# Swaps in a minibinder against a TF-B3 domain-containing protein

The target is a TF-B3 domain-containing protein from Triticum urartu, possibly just one domain of it. Its binding site combines a helical surface with neighbouring strands and loops.

Target sequence: MEDCSCGCLAKMARIAEGCVYESGLELTQSQRRGQLSCLLYCNHGFRAPYVCRLTVGDLKESWKMSPRIRIVAPSSGVLKMETSDKNGYQLMEVAYHIDFDGCINLTTGWKEFVAESGFEDGDVVMVMFSREDDSLTFRIYVM

Starting minibinder, 80 residues: GLQEYIKEYRKKSPEEVVKAFKKIKKKALKLYPKKKRKARRAAKNFLNGVRRKPEPVHEFMALFLMMLSDDGFDIDELAS

Co-folded model of the target and the binder:
């Protein structure tokens, strides 16, 4: 194996620079290393991720994401949501709709996904989006 | 130091790297009880990486060691 590791990590760092970060959010160096690890092992079909800090409000019933996230998808539907960081692998369907302001809202199924996944107030997450045909998948990595 | 260990592990087989990972994880949890969450987080990232994409195991090991170092673990102590 040639020194692909330097090139691979540099490529992942460039992808990380292209993420949409919640205003005022700064990652620690350790969180950045974890982000790179996740980008390295994820299917490269995921597009520019969103990085944010989850709040109590985000975890109650629904989650309205930043308007800076741009997703090309039907205005409403069901997506597949997966994570494996806290309570092992979880894959569930979550309903969504996109408001007139462009914000995606996770609705039916989100509270259940939070409960199964163990997400907590203050968790910093990276949300990765993948669309294949008409199937929309969100993967959430906890930093 | 850290960079010397990263270089050494790149010369080892994937099986040897995983074995070293397990030893370092156990030491980190034992010697840094107040940092158990940080050690478990770093270890989980390594395991998730190897499980999903085993080919770059040396990169996952490098990131594992860097995460521990960033969080204040003494790599010389853990990897010795």
């Amino acid at each position: 194996m040639e020194d692909c590791s330097c090139g691979c990590l540099a490529k992942m760092a460039r992808i990380a620079e292209g993420c949409v970060y919640e205003s005022g959010l700064e990652l620690t160096q350790s969180q950045r290393r974890g982000q790179l690890s996740c980008l390295l092992y994820c299917n490269h079909g995921f597009r520019a991720p969103y990085v944010c800090r989850l709040t109590v409000g985000d975890l109650k019933e629904s989650w309205k994401m930043s308007p800076r996230i741009r997703i090309v998808a039907p205005s409403s539907g069901v997506l597949k949501m997966e994570t494996s960081d806290k309570n092992g692998y979880q894959l569930m369907e979550v309903a969504y709709h996109i408001d007139f302001d462009g914000c995606i809202n996770l609705t039916t199924g989100w509270k259940e996904f939070v409960a199964e996944s163990g997400f907590e107030d203050g968790d910093v997450v990276m949300v990765m989006f993948s669309r294949e045909d008409d199937s929309l998948t969100f993967r959430i990595y906890v930093m | 130091g850290l960079q010397e260990y990263i270089k050494e592990y790149r010369k080892k087989s994937p099986e040897e790297v995983v074995k070293a990972f397990k030893k370092i994880k156990k030491k980190a949890l034992k010697l840094y009880p107040k940092k158990k969450r940080k050690a478990r987080r770093a270890a989980k990232n390594f395991l998730n990486g190897v499980r999903r994409k085993p080919e770059p195991v040396h990169e996952f090991m490098a990131l594992f060691l860097m995460m521990l170092s960033d969080d204040g673990f003494d790599i010389d102590e853990l990897a010795s």

Nothing here is measured: all structures and outcomes are computed predictions. Each design makes one or more swaps in the baseline, meaning the best binder so far.

## Design 1: E55L

Binder E55 sits in a loop, with no steady target contact. Would E55L be a predicted gain or loss for binding?

Result: A large loss, so the baseline stays. The model cannot place this binder confidently, and the contacts do not explain why.

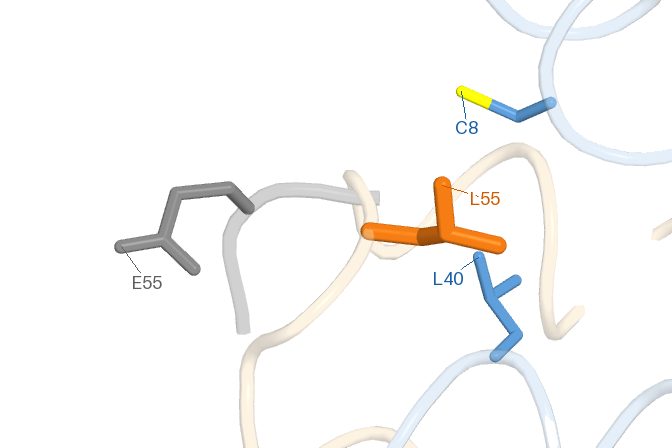
E55L overlaid on the earlier pose, with the old side chain gray, the new one orange, and target C8 and L40 blue. In every panel, a dashed line is a polar contact in that particular model; a bond that most other predictions lack is treated as absent in the text.

## Design 2: N48L

Binder N48, in helix 3, rests against target Y41. Is N48L expected to strengthen, weaken or preserve binding?

Result: Preserves it, by this estimate, and the swap is not kept. Leucine touches target Y41 and S84, while binder K44 trades its hydrogen bond to the target D85 backbone for a salt bridge. Either side chain seems adequate for packing here.

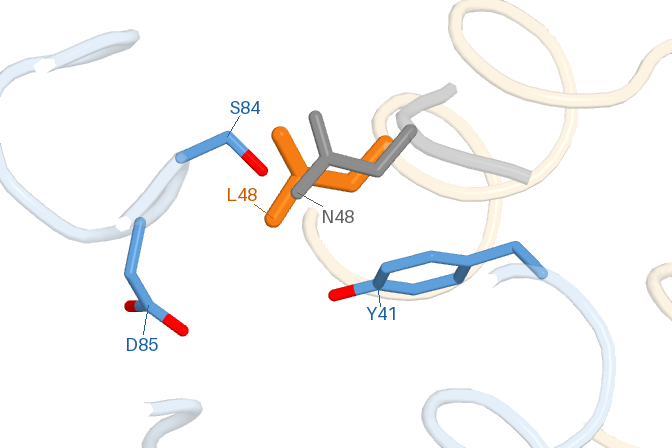
N48L beside target Y41, S84 and D85.

## Design 3: D70E

Binder D70, in helix 4, touches target Q29 and S30 and forms a salt bridge with target R33. Does predicted binding rise after D70E?

Result: No, it falls steeply, and D70 stays. No reliable complex emerges. Glutamate keeps the charge, so its extra length is the likely problem.

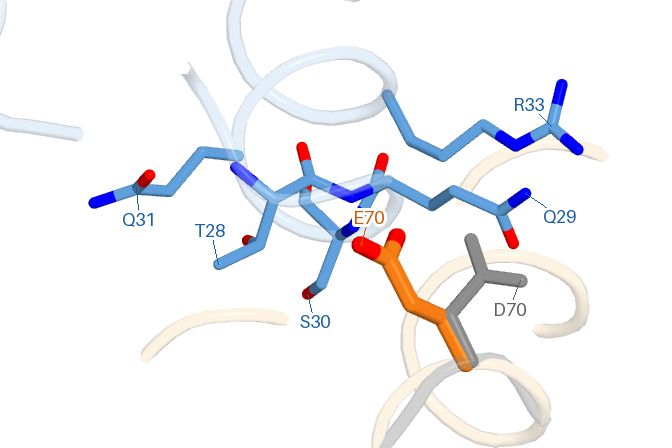
D70E overlaid on the earlier pose, near target Q29, S30 and R33.

## Design 4: L63F

Binder L63, in helix 4, nestles among target L9, R33, L36 and S37. Is the computed effect of L63F on affinity positive, negative or null?

Result: Strongly negative, so L63 remains. The binder's placement becomes uncertain, probably because the ring is too bulky for this pocket.

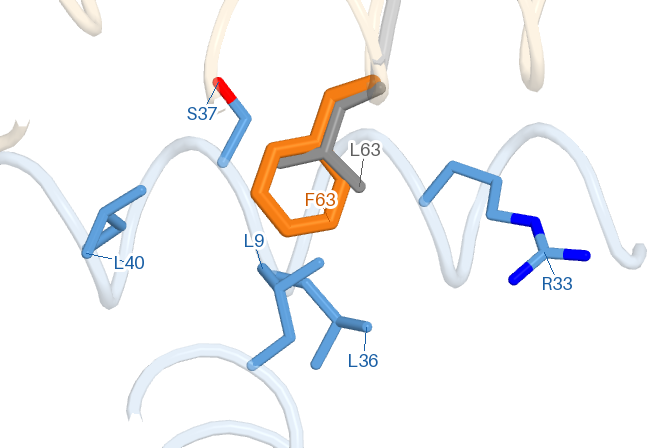
L63F overlaid on the earlier pose, among target L9, R33, L36 and S37.

## Design 5: F60I

Binder F60, in helix 4, lies against target L40 and Y41. Would F60I give a stronger or weaker binder in the model?

Result: Much weaker, and the swap is dropped. The model finds no convincing fit. Isoleucine is hydrophobic too, but may lack the ring's reach and broad face.

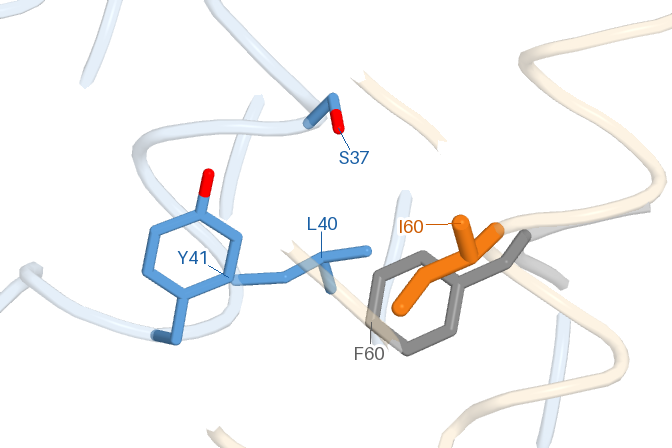
F60I beside target S37, L40 and Y41.

## Design 6: F60R

Here arginine replaces the same binder ring that meets target L40 and Y41. In which direction, if any, does F60R move predicted binding?

Result: Sharply downward, so F60 stays. Docking is again unreliable. Charge probably suits this patch poorly, and both replacements suggest a need for phenylalanine's shape.

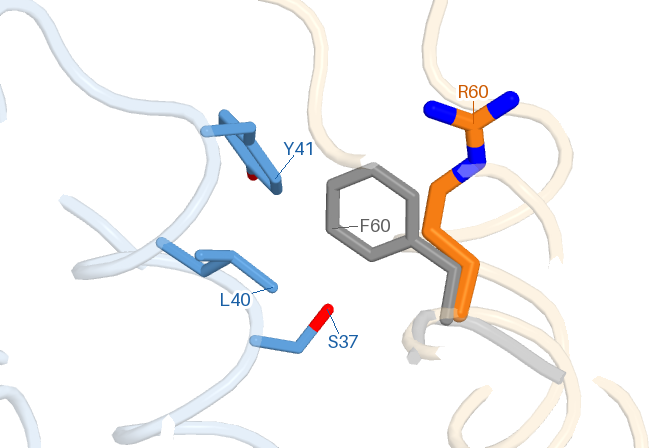
F60R overlaid on the earlier pose, near target L40 and Y41.

## Design 7: R41E

Binder R41, in helix 3, hydrogen-bonds to the side chain and backbone of target S30 and touches target M143. Would R41E be a modelled gain or loss for binding?

Result: A large loss, and R41 remains. No trustworthy arrangement appears. Glutamate is shorter, negative and unable to donate those hydrogen bonds, any of which could matter.

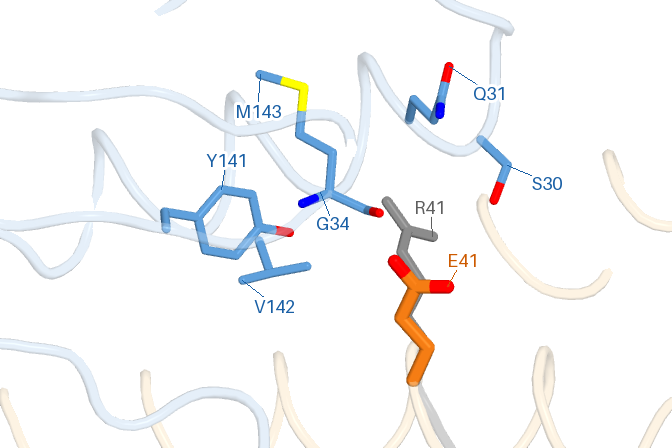
R41E overlaid on the earlier pose, near target S30 and M143.

## Design 8: D70N

Binder D70 pairs its charge with target R33. Is the neutral swap D70N expected to strengthen, weaken or preserve binding?

Result: Weakens it greatly, by this estimate, so the baseline holds. The complex is poorly defined. Asparagine has the size but cannot form a salt bridge; taken with D70E, this suggests that both charge and length matter.

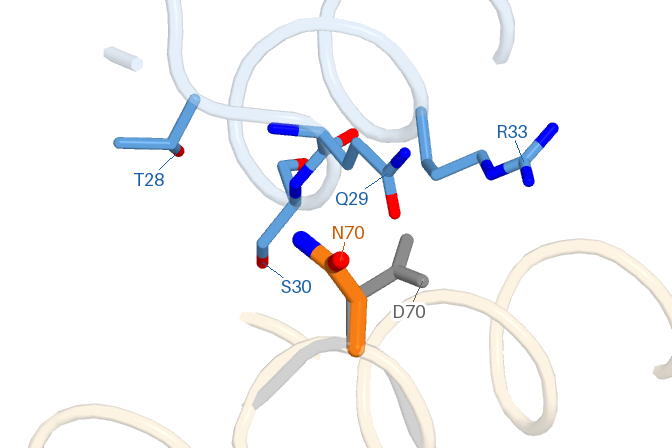
D70N overlaid on the earlier pose, near target Q29, S30 and R33.

## Design 9: N45V+D70N

Binder N45, in helix 3, touches and hydrogen-bonds to target Y141, while binder D70 pairs with target R33. Does computed binding rise after N45V+D70N?

Result: No, it falls a long way, and neither swap is kept. The model settles on no dependable placement. D70N does this alone, so valine's effect cannot be judged.

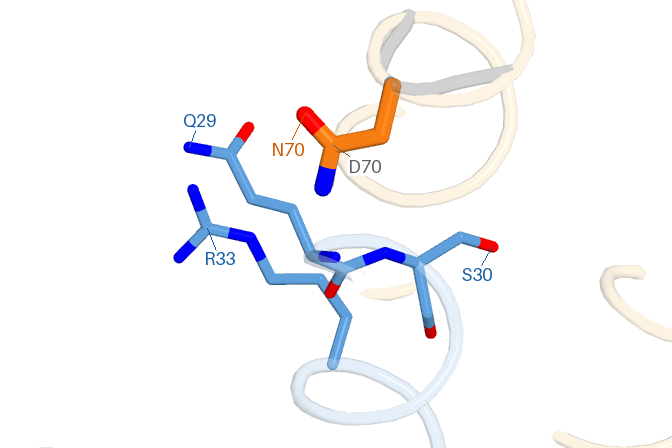
D70N overlaid on the earlier pose, with target Q29, S30 and R33.

## Design 10: K44I

Binder K44, in helix 3, leans on target D85 and hydrogen-bonds to its backbone. Is the predicted effect of K44I on affinity positive, negative or null?

Result: Strongly positive, and this becomes the baseline. I44 itself makes no steady target contact. However, binder R37 gains contact with target E120 and a salt bridge to target D123, and binder R41 reaches target V142. Binder E59 stops packing against target S5. Removing lysine may let helix 3 settle differently, making the benefit indirect.

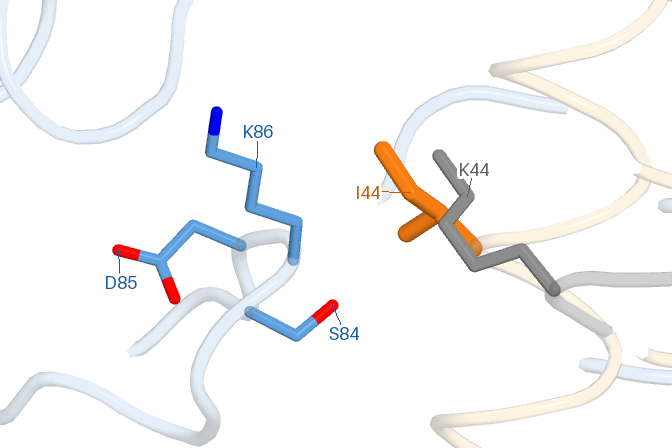
K44I beside target S84, D85 and K86.

## Design 11: E59P

Binder E59, in helix 4, now touches target L9. Would E59P give a stronger or weaker binder in the model?

Result: Much weaker, so E59 stays. No clear binding mode remains. Proline lacks the backbone hydrogen used in helical bonding and may distort the helix carrying binder F60 and L63.

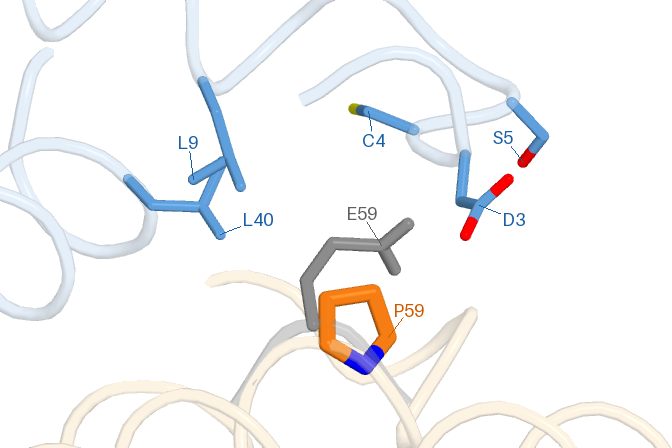
E59P overlaid on the earlier pose, near target S5 and L9.

## Design 12: E59R

Arginine now replaces the same binder glutamate beside target L9. In which direction, if any, does E59R move predicted binding?

Result: Steeply downward, leaving the baseline unchanged. Placement is again uncertain. Arginine suits helices, so helix-forming ability seems insufficient; glutamate's charge or size may matter, although its one contact does not show why.

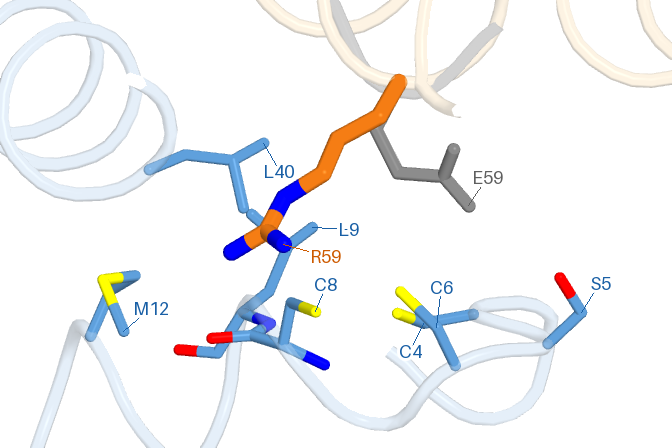
E59R overlaid on the earlier pose, near target S5, L9 and L40.

## Design 13: N45H+R52I

Binder N45 now hydrogen-bonds to target S37. Binder R52, also in helix 3, touches target Y41 and Y89, hydrogen-bonds to target Y89 and Y141, and forms a salt bridge with target E82, but lies near the target's positive R139. Would N45H+R52I be a predicted gain or loss for binding?

Result: A gain, and both swaps join the baseline. H45 touches target S37 and hydrogen-bonds to target Y41 and the V142 backbone. I52 keeps only the target Y41 contact, and binder M67 loses a backbone hydrogen bond to target S30. Histidine's bridging or relief of charge repulsion could help, but neither swap is tested alone.

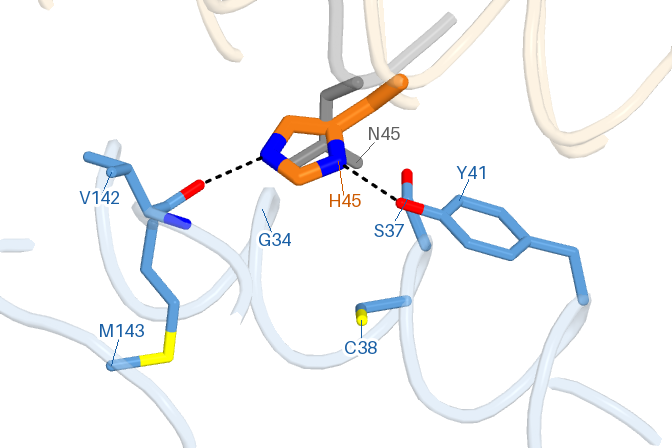
N45H beside target S37, Y41 and V142.

## Design 14: R37Y

Binder R37, in helix 3, forms salt bridges with target E120 and D123 and hydrogen-bonds to the target G118 backbone. Is R37Y expected to strengthen, weaken or preserve binding?

Result: Strengthens it, by this estimate, and R37Y is carried forward. Tyrosine only grazes target D123. Elsewhere, binder R41 meets target M143, binder I44 meets target K86, and binder N48 hydrogen-bonds to the target S84 backbone. Better seating along the helix may outweigh the lost salt bridges.

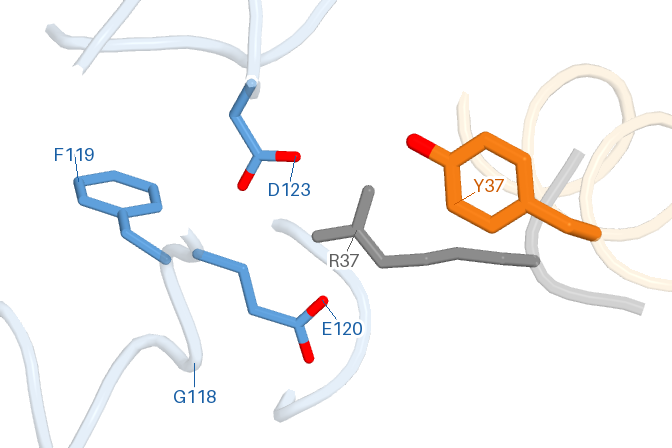
R37Y beside target G118, E120 and D123.

## Design 15: N48L

Binder N48 now both touches and hydrogen-bonds to target Y41 and S84. On this baseline, is the computed effect of N48L on affinity positive, negative or null?

Result: Negative, so N48 stays. Leucine keeps the packing but loses the hydrogen bonds. Binder R41 loses its salt bridge to target D85 and binder I44 leaves target D85 and K86, although binder Y37 gains a hydrogen bond to target D123. The swap is probably neutral in design 2 because N48 has no such bonds to lose there.

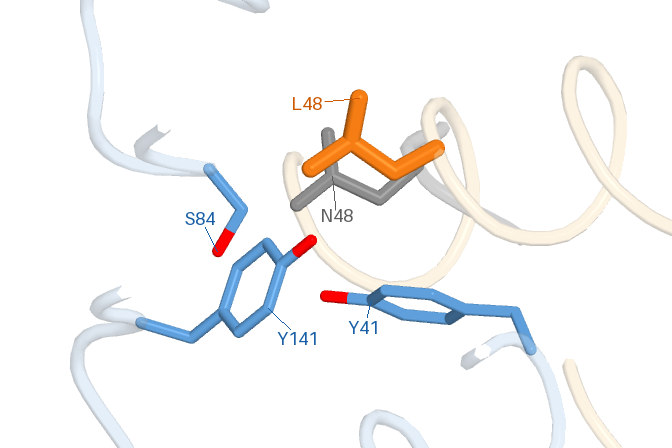
N48L beside target Y41, S84 and Y141.

## Design 16: R41D

Binder R41 now pairs with target D85 and lies against target V142 and M143. Would R41D give a stronger or weaker binder in the model?

Result: Much weaker, and R41 remains. The predicted complex is unreliable. As with R41E, a shorter, acidic side chain probably cannot replace arginine's contacts, and here it may also repel target D85.

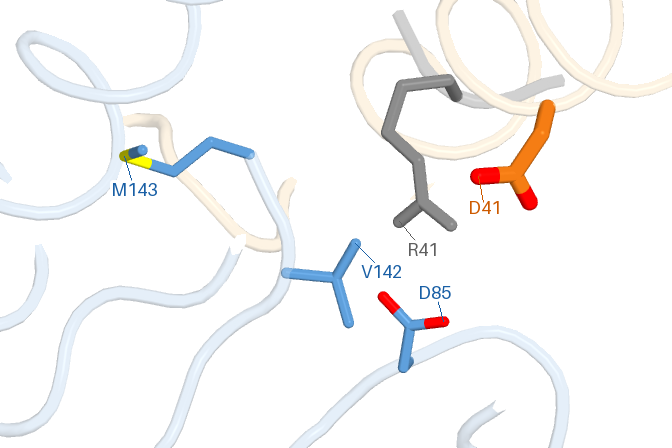
R41D overlaid on the earlier pose, near target D85, V142 and M143.

## Design 17: R10H+D71A

Binder R10, in helix 1, hydrogen-bonds to target S5, and binder D71, in helix 4, to target S30. In which direction, if any, does R10H+D71A move predicted binding?

Result: Sharply downward, so both swaps are dropped. The binder has no secure placement. Losing either hydrogen bond could be responsible, but the effects cannot be separated.

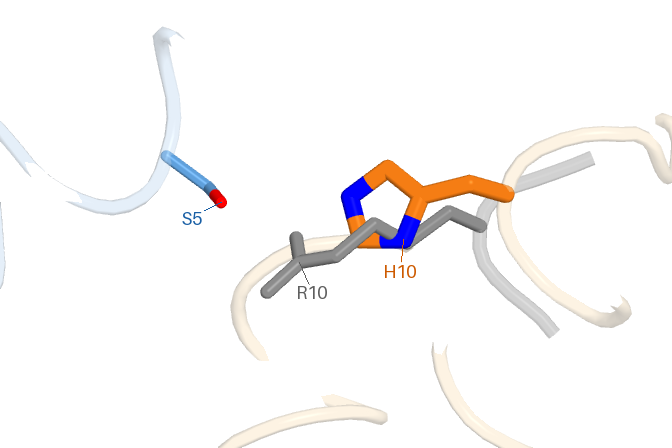
R10H overlaid on the earlier pose, near target S5.

## R37Y+K44I+N45H+R52I

Design 14 is the best overall, with a confidently modelled interface and far better predicted binding than the starting binder.

Final sequence: GLQEYIKEYRKKSPEEVVKAFKKIKKKALKLYPKKKYKARRAAIHFLNGVRIKPEPVHEFMALFLMMLSDDGFDIDELAS

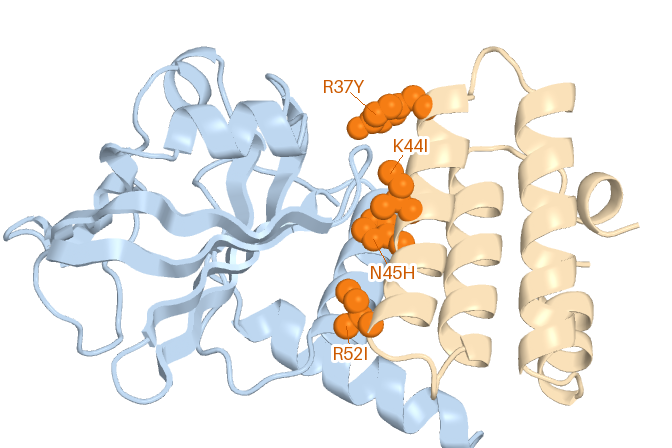
The final complex, with the target pale blue, the binder pale orange and the changed side chains as orange spheres.

## What this target wants from a binder

On binder helix 4, the predictions favor a precise fit: an aromatic F60 against target L40 and Y41, leucine at 63, and a short, acidic D70 opposite target R33.

On binder helix 3, they favor a long, positive R41 near target D85, hydrogen bonding from N48 to target Y41 and S84, and H45 with I52 as a pair around target Y41. Isoleucine at 44 and tyrosine at 37 are preferred to the original basic residues, apparently through contacts gained elsewhere.

In the binder, the predictions argue against acids at 41, proline or arginine at 59, losing the ring at 60, extra bulk at 63, and lengthening or neutralizing D70. They also disfavor R10H+D71A together, and E55L, even though that loop position makes no steady contact with the target.